# Editing a minibinder against a bacterial DUF5615 protein

The starting design is a largely helical, 68-residue minibinder that rests mainly its second and fourth helices against a bacterial DUF5615 domain-containing protein. All structures and binding outcomes here come from computation, not from measurement.

Target sequence: MKILLDECTPHILKQRLPGFQITTVQELGWTGIKNGELLARAEKQFDVFITTDKNLRYQQNLSGRKLAIIELPTNEVPIVASLAPAIQDALATINAGDFVEIPLP

Starting design: SDYDFYYGTYRGPEGPYQKKMEEILENPENGMEKARRLRREIRRRKGMSKEERRFFDRQARLLFAALA

Structure prediction before any mutation:
């Protein structure tokens, strides 16, 4: 399972989700790419995309995609760090093309 | 401002305060002391609006709760 973190998703998740293969948009040099192109690239190389962008669902046609998406409720670092167990649980059950919202703790 | 850089127009976790908070949470030895120092640094900054101060006070409270 290959996971891509969106530009605004806190990098603390790399440390808090050990044993997962996590790459950031920044590591790939994909910063500033618009969401449509970003999702098209991500689908080719990744299984899961983790984002804090709450508008993504309304701006993009997600139907028929194989890329699974996890939407975080905030980009605040301490809150996202505390959500690592919930994210791990979501990753354990996620299927291709799923869209999963993680609630505030 | 640092508020805008960290949470405003800046896209990504590479802002100076976001990165410092991540480092504290990644290496929590003496984390409470490190968090108190970071809060003092933020509080000493001049030119912050009341909204910016409330925002950073919230980040400090969240950081303390995460380290407890």

On the binder's helix 2, Gln18, Met21 and Glu22 gather around target Val77, while Glu22, Leu25 and Glu26 meet the target's helix from His11 to Arg16. On helix 4, Arg58, Gln59 and Leu62 converge on target Glu76. Binder Tyr7 touches target Asn75, and the loop after it reaches target Glu7, Pro10 and His11.

Each candidate is compared with the parent sequence, the best design so far, which stays in place unless a candidate improves on it.

## Arg58His and Gln59Arg

With Arg58His and Gln59Arg, the candidate is far less likely to bind, by the model. In the parent, Arg58 forms a salt bridge with target Glu76 and Gln59 hydrogen-bonds to it. The candidate has no reliable placement, possibly because both partners of that carboxylate change at once.

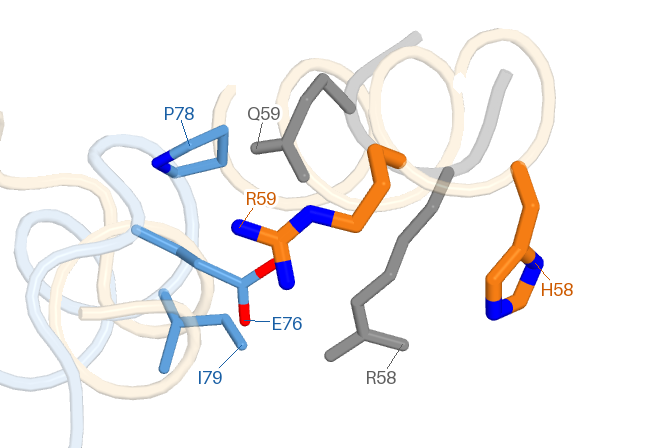
Arg58His and Gln59Arg overlaid on the parent's pose near target Glu76, Pro78 and Ile79, with old side chains gray, new ones orange and target residues blue. Dashes in these pictures mark polar contacts in a single prediction; a bond that most other predictions lack is treated as absent in the text.

## Leu25Phe and Glu26Ser

Leu25Phe with Glu26Ser underperforms badly in silico. The backbone of Leu25 hydrogen-bonds to target Arg16, and Glu26 lies against target Ile12 and Gln15. The new pose is uncertain; a bulky ring may crowd the site, or serine may be too short to reach.

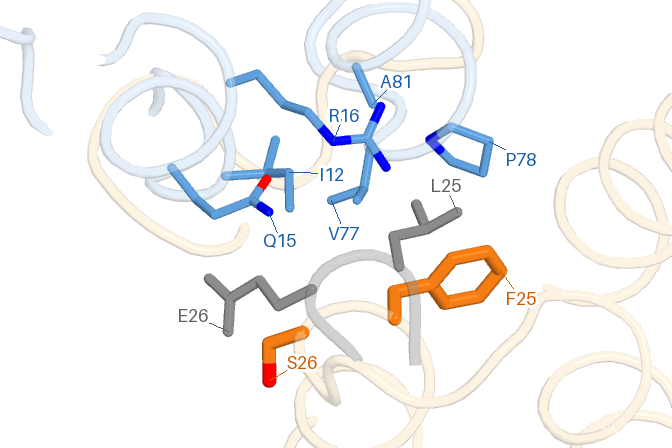
Leu25Phe and Glu26Ser on the parent's pose, beside target Ile12, Gln15, Arg16 and Val77.

## Arg11Asn and Leu25Lys

The candidate carrying Arg11Asn and Leu25Lys is predicted to bind much worse, and no clear arrangement emerges. Asparagine cannot reproduce the salt bridge from Arg11 to target Glu7, and lysine brings positive charge near target Arg16. Their effects cannot be separated here.

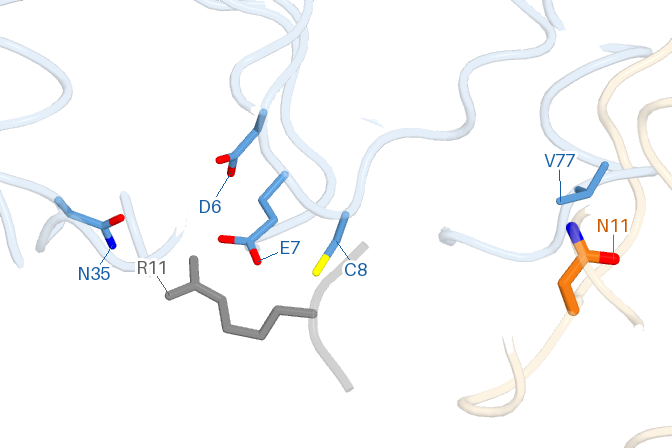
Arg11Asn on the parent's pose, with target Asp6, Glu7 and Cys8.

## Gly12Tyr

Gly12Tyr makes binding less likely, by the model. This loop glycine only grazes target Glu7 and Gln26, and the tyrosine version has no dependable pose. Glycine allows backbone shapes that other residues resist, which the loop may need.

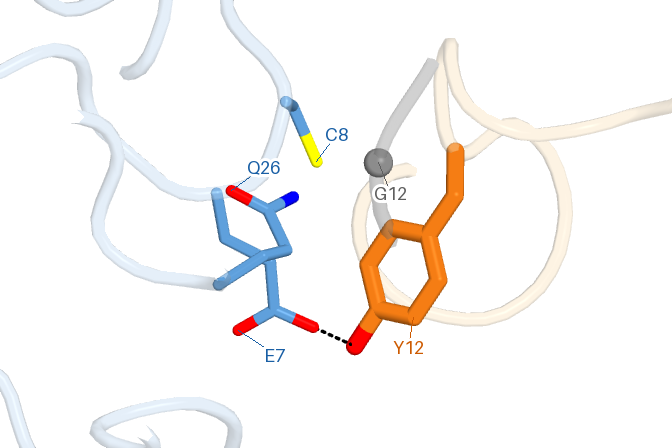
Gly12Tyr near target Glu7, Cys8 and Gln26.

## Glu22Leu and Leu62Glu

Together, Glu22Leu and Leu62Glu underperform by a wide margin in silico, leaving the docking unresolved. Leucine's side chain cannot make Glu22's hydrogen bonds to the backbone of target His11 and Ile12. Leu62 nestles against target Glu76, Pro78 and Ile79, where glutamate would meet like charge and nonpolar surface. Either edit could be responsible.

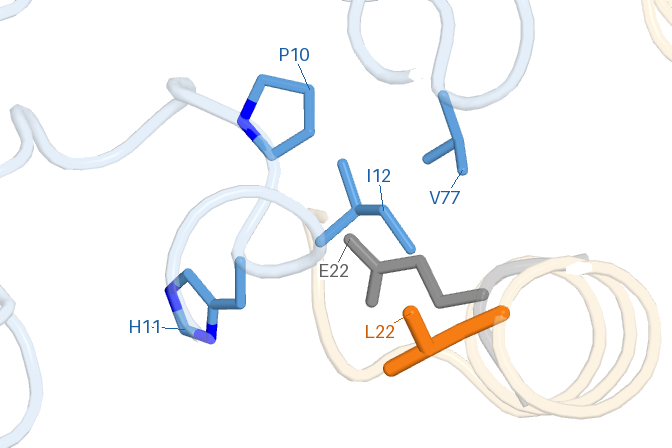
Glu22Leu beside target Pro10, His11, Ile12 and Val77.

## Leu25Asp and Leu62His

Predicted binding is far worse with Leu25Asp and Leu62His. The leucines beside target Arg16 and Pro78, respectively, both become polar, and the candidate finds no convincing seat. Lost hydrophobic surface is a plausible cause.

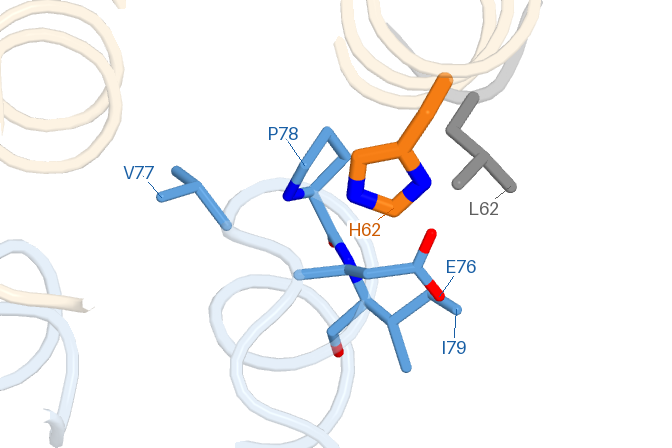
Leu62His on the parent's pose, against target Glu76 through Ile79.

## Leu25Ile and Glu26Gly

By the model, Leu25Ile with Glu26Gly is much less likely to bind, and its position is unclear. Glycine has no side chain to lay against target Ile12 and Gln15. Both replacements also favor helices less than the originals, so helix 2 may suffer.

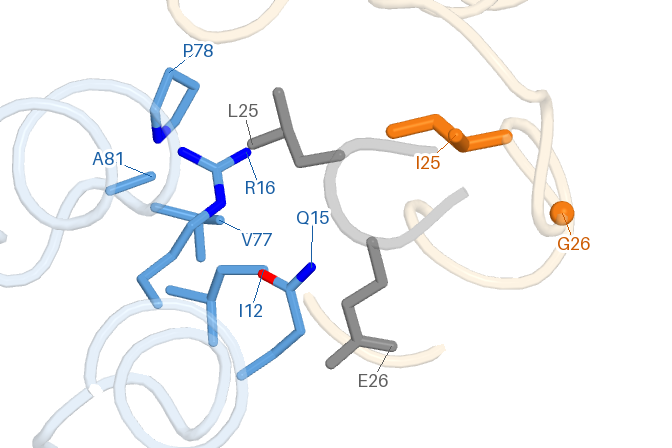
Leu25Ile and Glu26Gly on the parent's pose, near target Ile12, Gln15 and Arg16.

## Gly12Ile

Gly12Ile underperforms severely in silico. Glycine's faint contact with target Glu7 and Gln26 again gives way to an uncertain complex. Isoleucine fares worse than the larger tyrosine, suggesting that branching close to the backbone matters more than size.

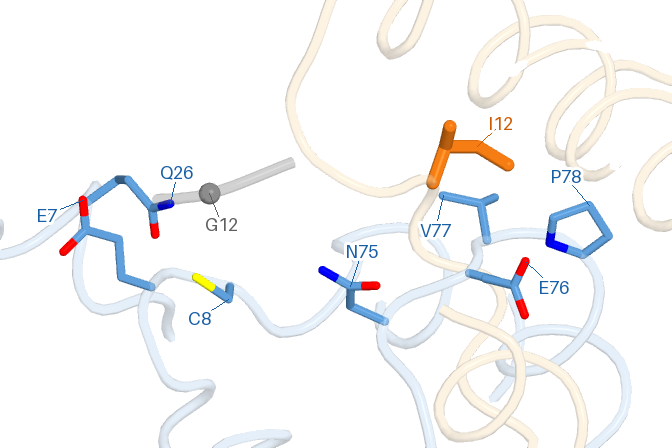
Gly12Ile on the parent's pose, with target residues including Glu7, Cys8 and Gln26.

## Glu14Lys and Gln59Arg

Combining Glu14Lys and Gln59Arg gives a candidate predicted to bind worse. Glu14 only brushes target His11 and Gln26, whereas Gln59 hydrogen-bonds to target Glu76. Arginine looks like a natural partner for that acid, yet neither candidate carrying it at 59 docks reliably, though each has another edit too.

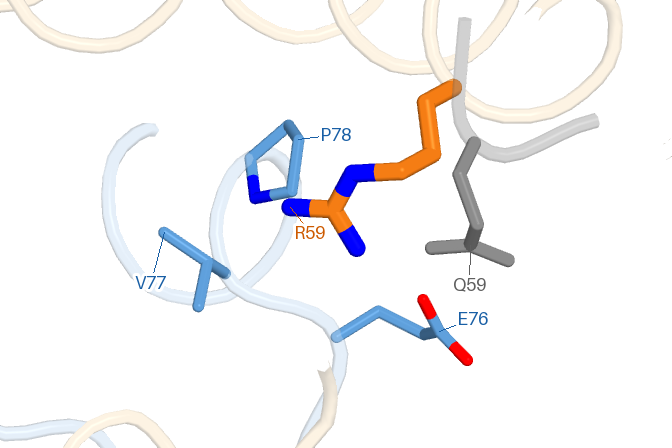
Gln59Arg beside target Glu76, Val77 and Pro78.

## Glu14Thr

Glu14Thr performs about the same as the parent sequence in silico and is not kept. Threonine gives up the light touch on target His11 and Gln26, which apparently matters little. Elsewhere, Gln18 gains a hydrogen bond to the backbone of target Asn75, Phe55 meets target Glu76, and Gln59 trades its hydrogen bond for simple contact.

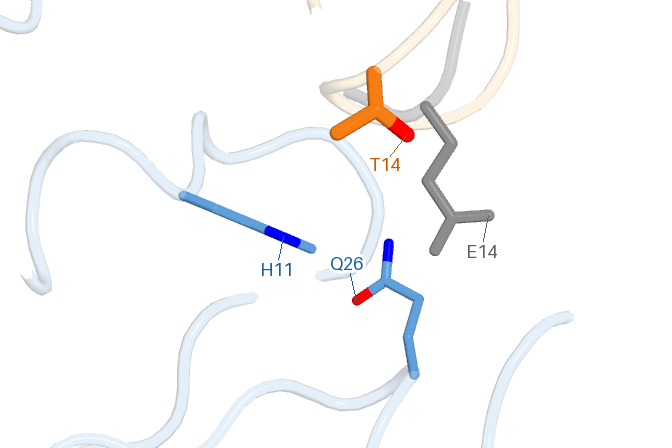
Glu14Thr with target His11 and Gln26.

## Met21Tyr

Met21Tyr leaves the design far less likely to bind, by the model. Flexible methionine fits against target Val77 and Pro78, while the tyrosine version cannot be placed with confidence. A broad, rigid ring may not fit that space.

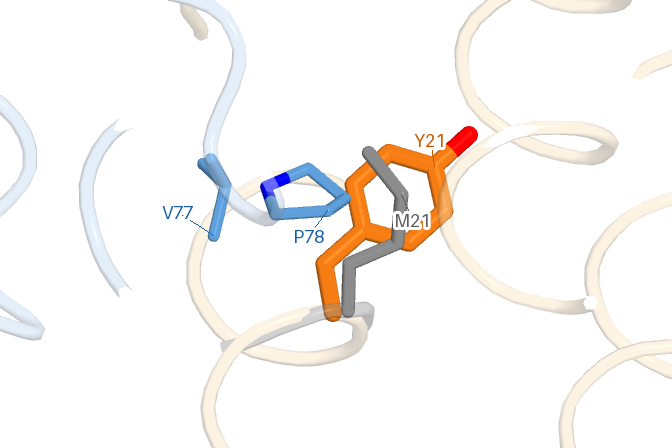
Met21Tyr next to target Val77 and Pro78.

## Arg58Tyr

Arg58Tyr underperforms in silico, with no trustworthy pose. Tyrosine can donate a hydrogen bond but has no positive charge, so losing the salt bridge to target Glu76 is the likely cost.

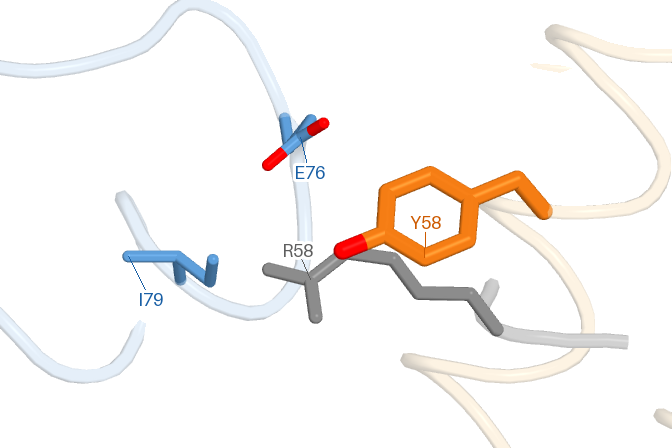
Arg58Tyr near target Glu76 and Ile79.

## Arg11His

Arg11His is predicted to bind better and becomes part of the parent sequence. Arginine's contact and salt bridge with target Glu7 disappear, and histidine makes no lasting contact in their place. Binder Gln59 does settle against target Glu76, but the contacts do not clearly explain the gain. The Glu7 salt bridge appears dispensable.

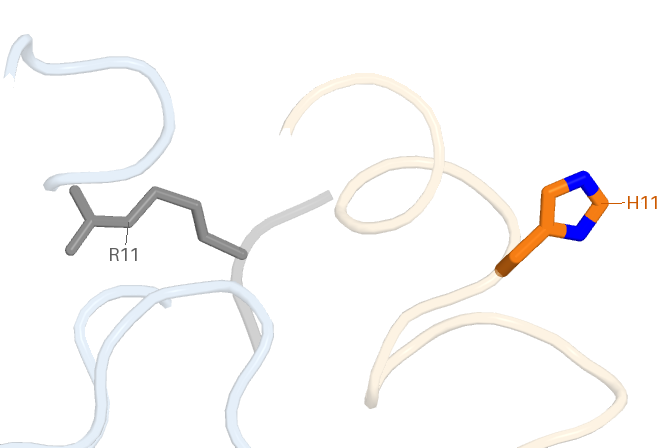
Arg11His with the old binder laid onto the new pose, and no target residue close enough to draw.

## Arg58Leu

With Arg58Leu, predicted binding is much worse. Arginine lies against target Glu76 and pairs with its charge, whereas leucine scarcely reaches it. Binder Glu26 gains a salt bridge to target Arg16, but that does not compensate. As with tyrosine, the missing charge seems to matter.

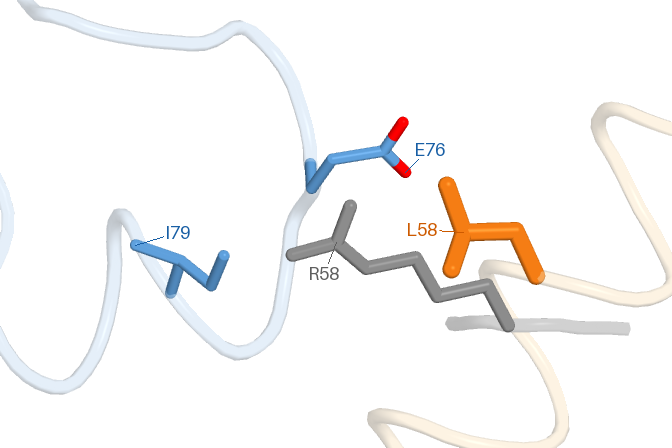
Arg58Leu near target Glu76 and Ile79.

## Met21Arg and Phe55Val

Met21Arg plus Phe55Val underperforms heavily in silico. In the parent, Met21 touches target Val77 and Phe55 touches target Asn75; the candidate has no settled pose. A long, charged side chain beside valine could be at fault, as could the loss of the ring.

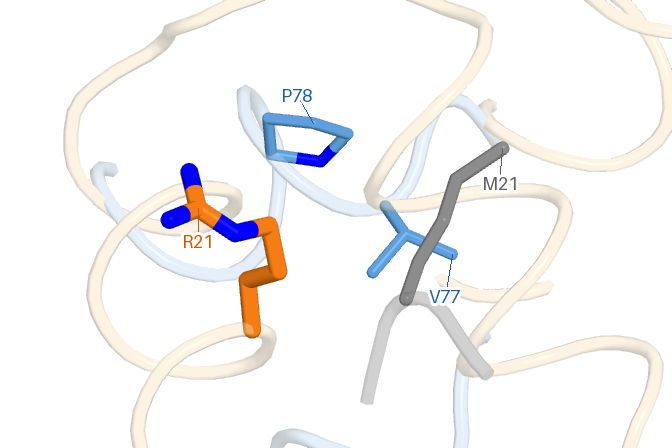
Met21Arg on the parent's pose, beside target Val77 and Pro78.

## Met21Gln and Arg37Glu

Met21Gln with Arg37Glu is more likely to bind, by the model, and both edits are carried forward. Glutamine, close to methionine in size and flexibility, keeps the contact with target Val77. Position 37, on helix 3, has no persistent target contact before or after, and Arg58 and Gln59 lose some contact with target Glu76. None of this explains the gain, and neither edit can take sole credit.

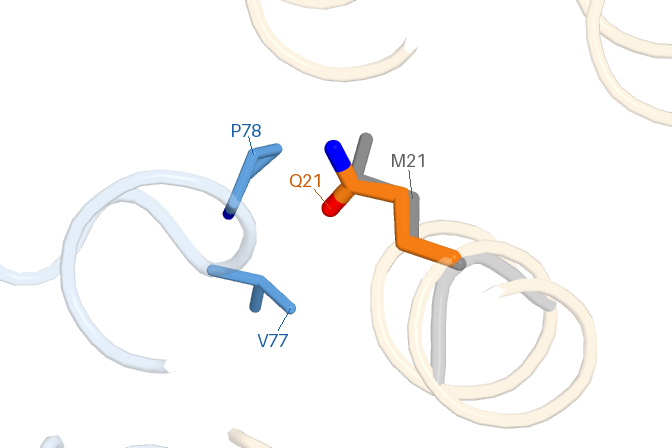
Met21Gln beside target Val77 and Pro78.

## Leu25Glu

The Leu25Glu candidate is predicted to bind far worse, and its placement is doubtful. Besides its backbone hydrogen bond to target Arg16, Leu25 in this parent leans on target Val77. Glutamate offers the same backbone and could even attract the arginine, so the result points to leucine's nonpolar side chain as important.

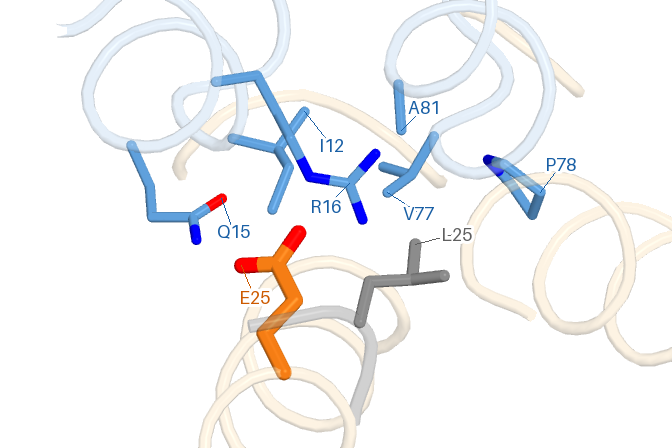
Leu25Glu on the parent's pose, among target Ile12, Arg16, Val77 and Pro78.

## Leu63Tyr

Leu63Tyr makes binding much less likely, by the model. This helix 4 leucine rests on target Pro78, and no well-defined complex survives the edit. Aromatic rings often stack well on proline, but there may be too little room here.

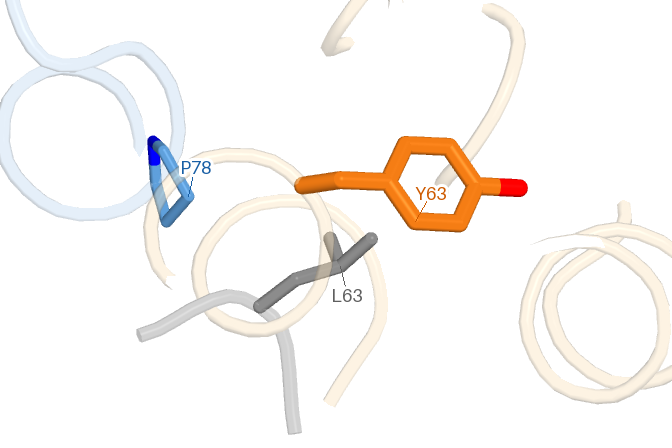
Leu63Tyr next to target Pro78.

## Glu14Tyr

Glu14Tyr outperforms the parent sequence in silico and is kept. The loop glutamate touches target Gln26, while tyrosine holds no consistent target contact. The pose shifts: binder Pro13 leaves target Cys8 and His11, and binder Tyr7 meets target Asn75 and Glu76 and hydrogen-bonds to the backbone of target Val77. The benefit may come indirectly from this reseating.

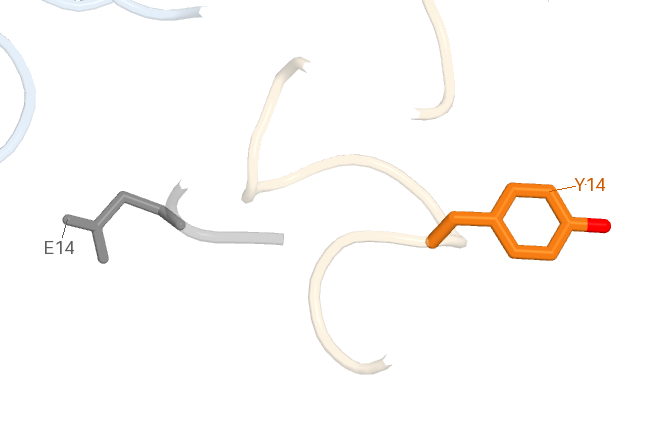
Glu14Tyr with the old binder laid onto the new pose, and no target residue near enough to show.

## The resulting design

The best design carries Arg11His, Glu14Tyr, Met21Gln and Arg37Glu. It is predicted to bind far better than the start, with a confidently modelled interface. In its loop, binder Tyr10 lies against target Pro10 and His11 and hydrogen-bonds to the latter's backbone, while the binder's own His11 now hydrogen-bonds to target Glu7.

Final sequence: SDYDFYYGTYHGPYGPYQKKQEEILENPENGMEKARELRREIRRRKGMSKEERRFFDRQARLLFAALA

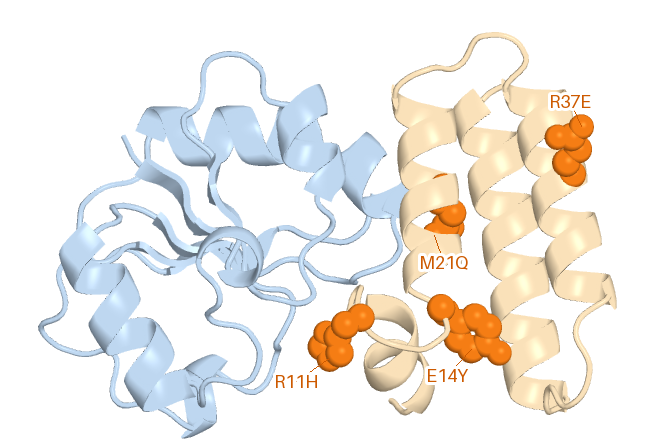
The final complex, with the target pale blue, the binder pale orange and side chains that differ from the start as orange spheres.

## What this target wants from a binder

The predictions favor a binder that covers the target from Asn75 to Ile79. Target Glu76 calls for a positive partner, Arg58, supported by a hydrogen bond from Gln59 and contact from Phe55. Target Val77, Pro78 and Ile79 suit leucines at binder positions 25, 62 and 63, with Gln18 alongside and a flexible, uncharged side chain such as glutamine or methionine at 21.

They also favor keeping Glu22 and Glu26 against the helix containing target Ile12, although those positions, like 55, 59 and 62, are edited only in pairs. Binder Tyr7 and Tyr10 add rings and hydrogen bonds to the target's backbone. In the binder's loop, the predictions prefer histidine at 11, glycine at 12 and tyrosine at 14.

The edits to avoid, by the model, are removing the charge at 58, adding charge at 25, placing tyrosine at 21 or 63, and putting a bulky side chain at 12.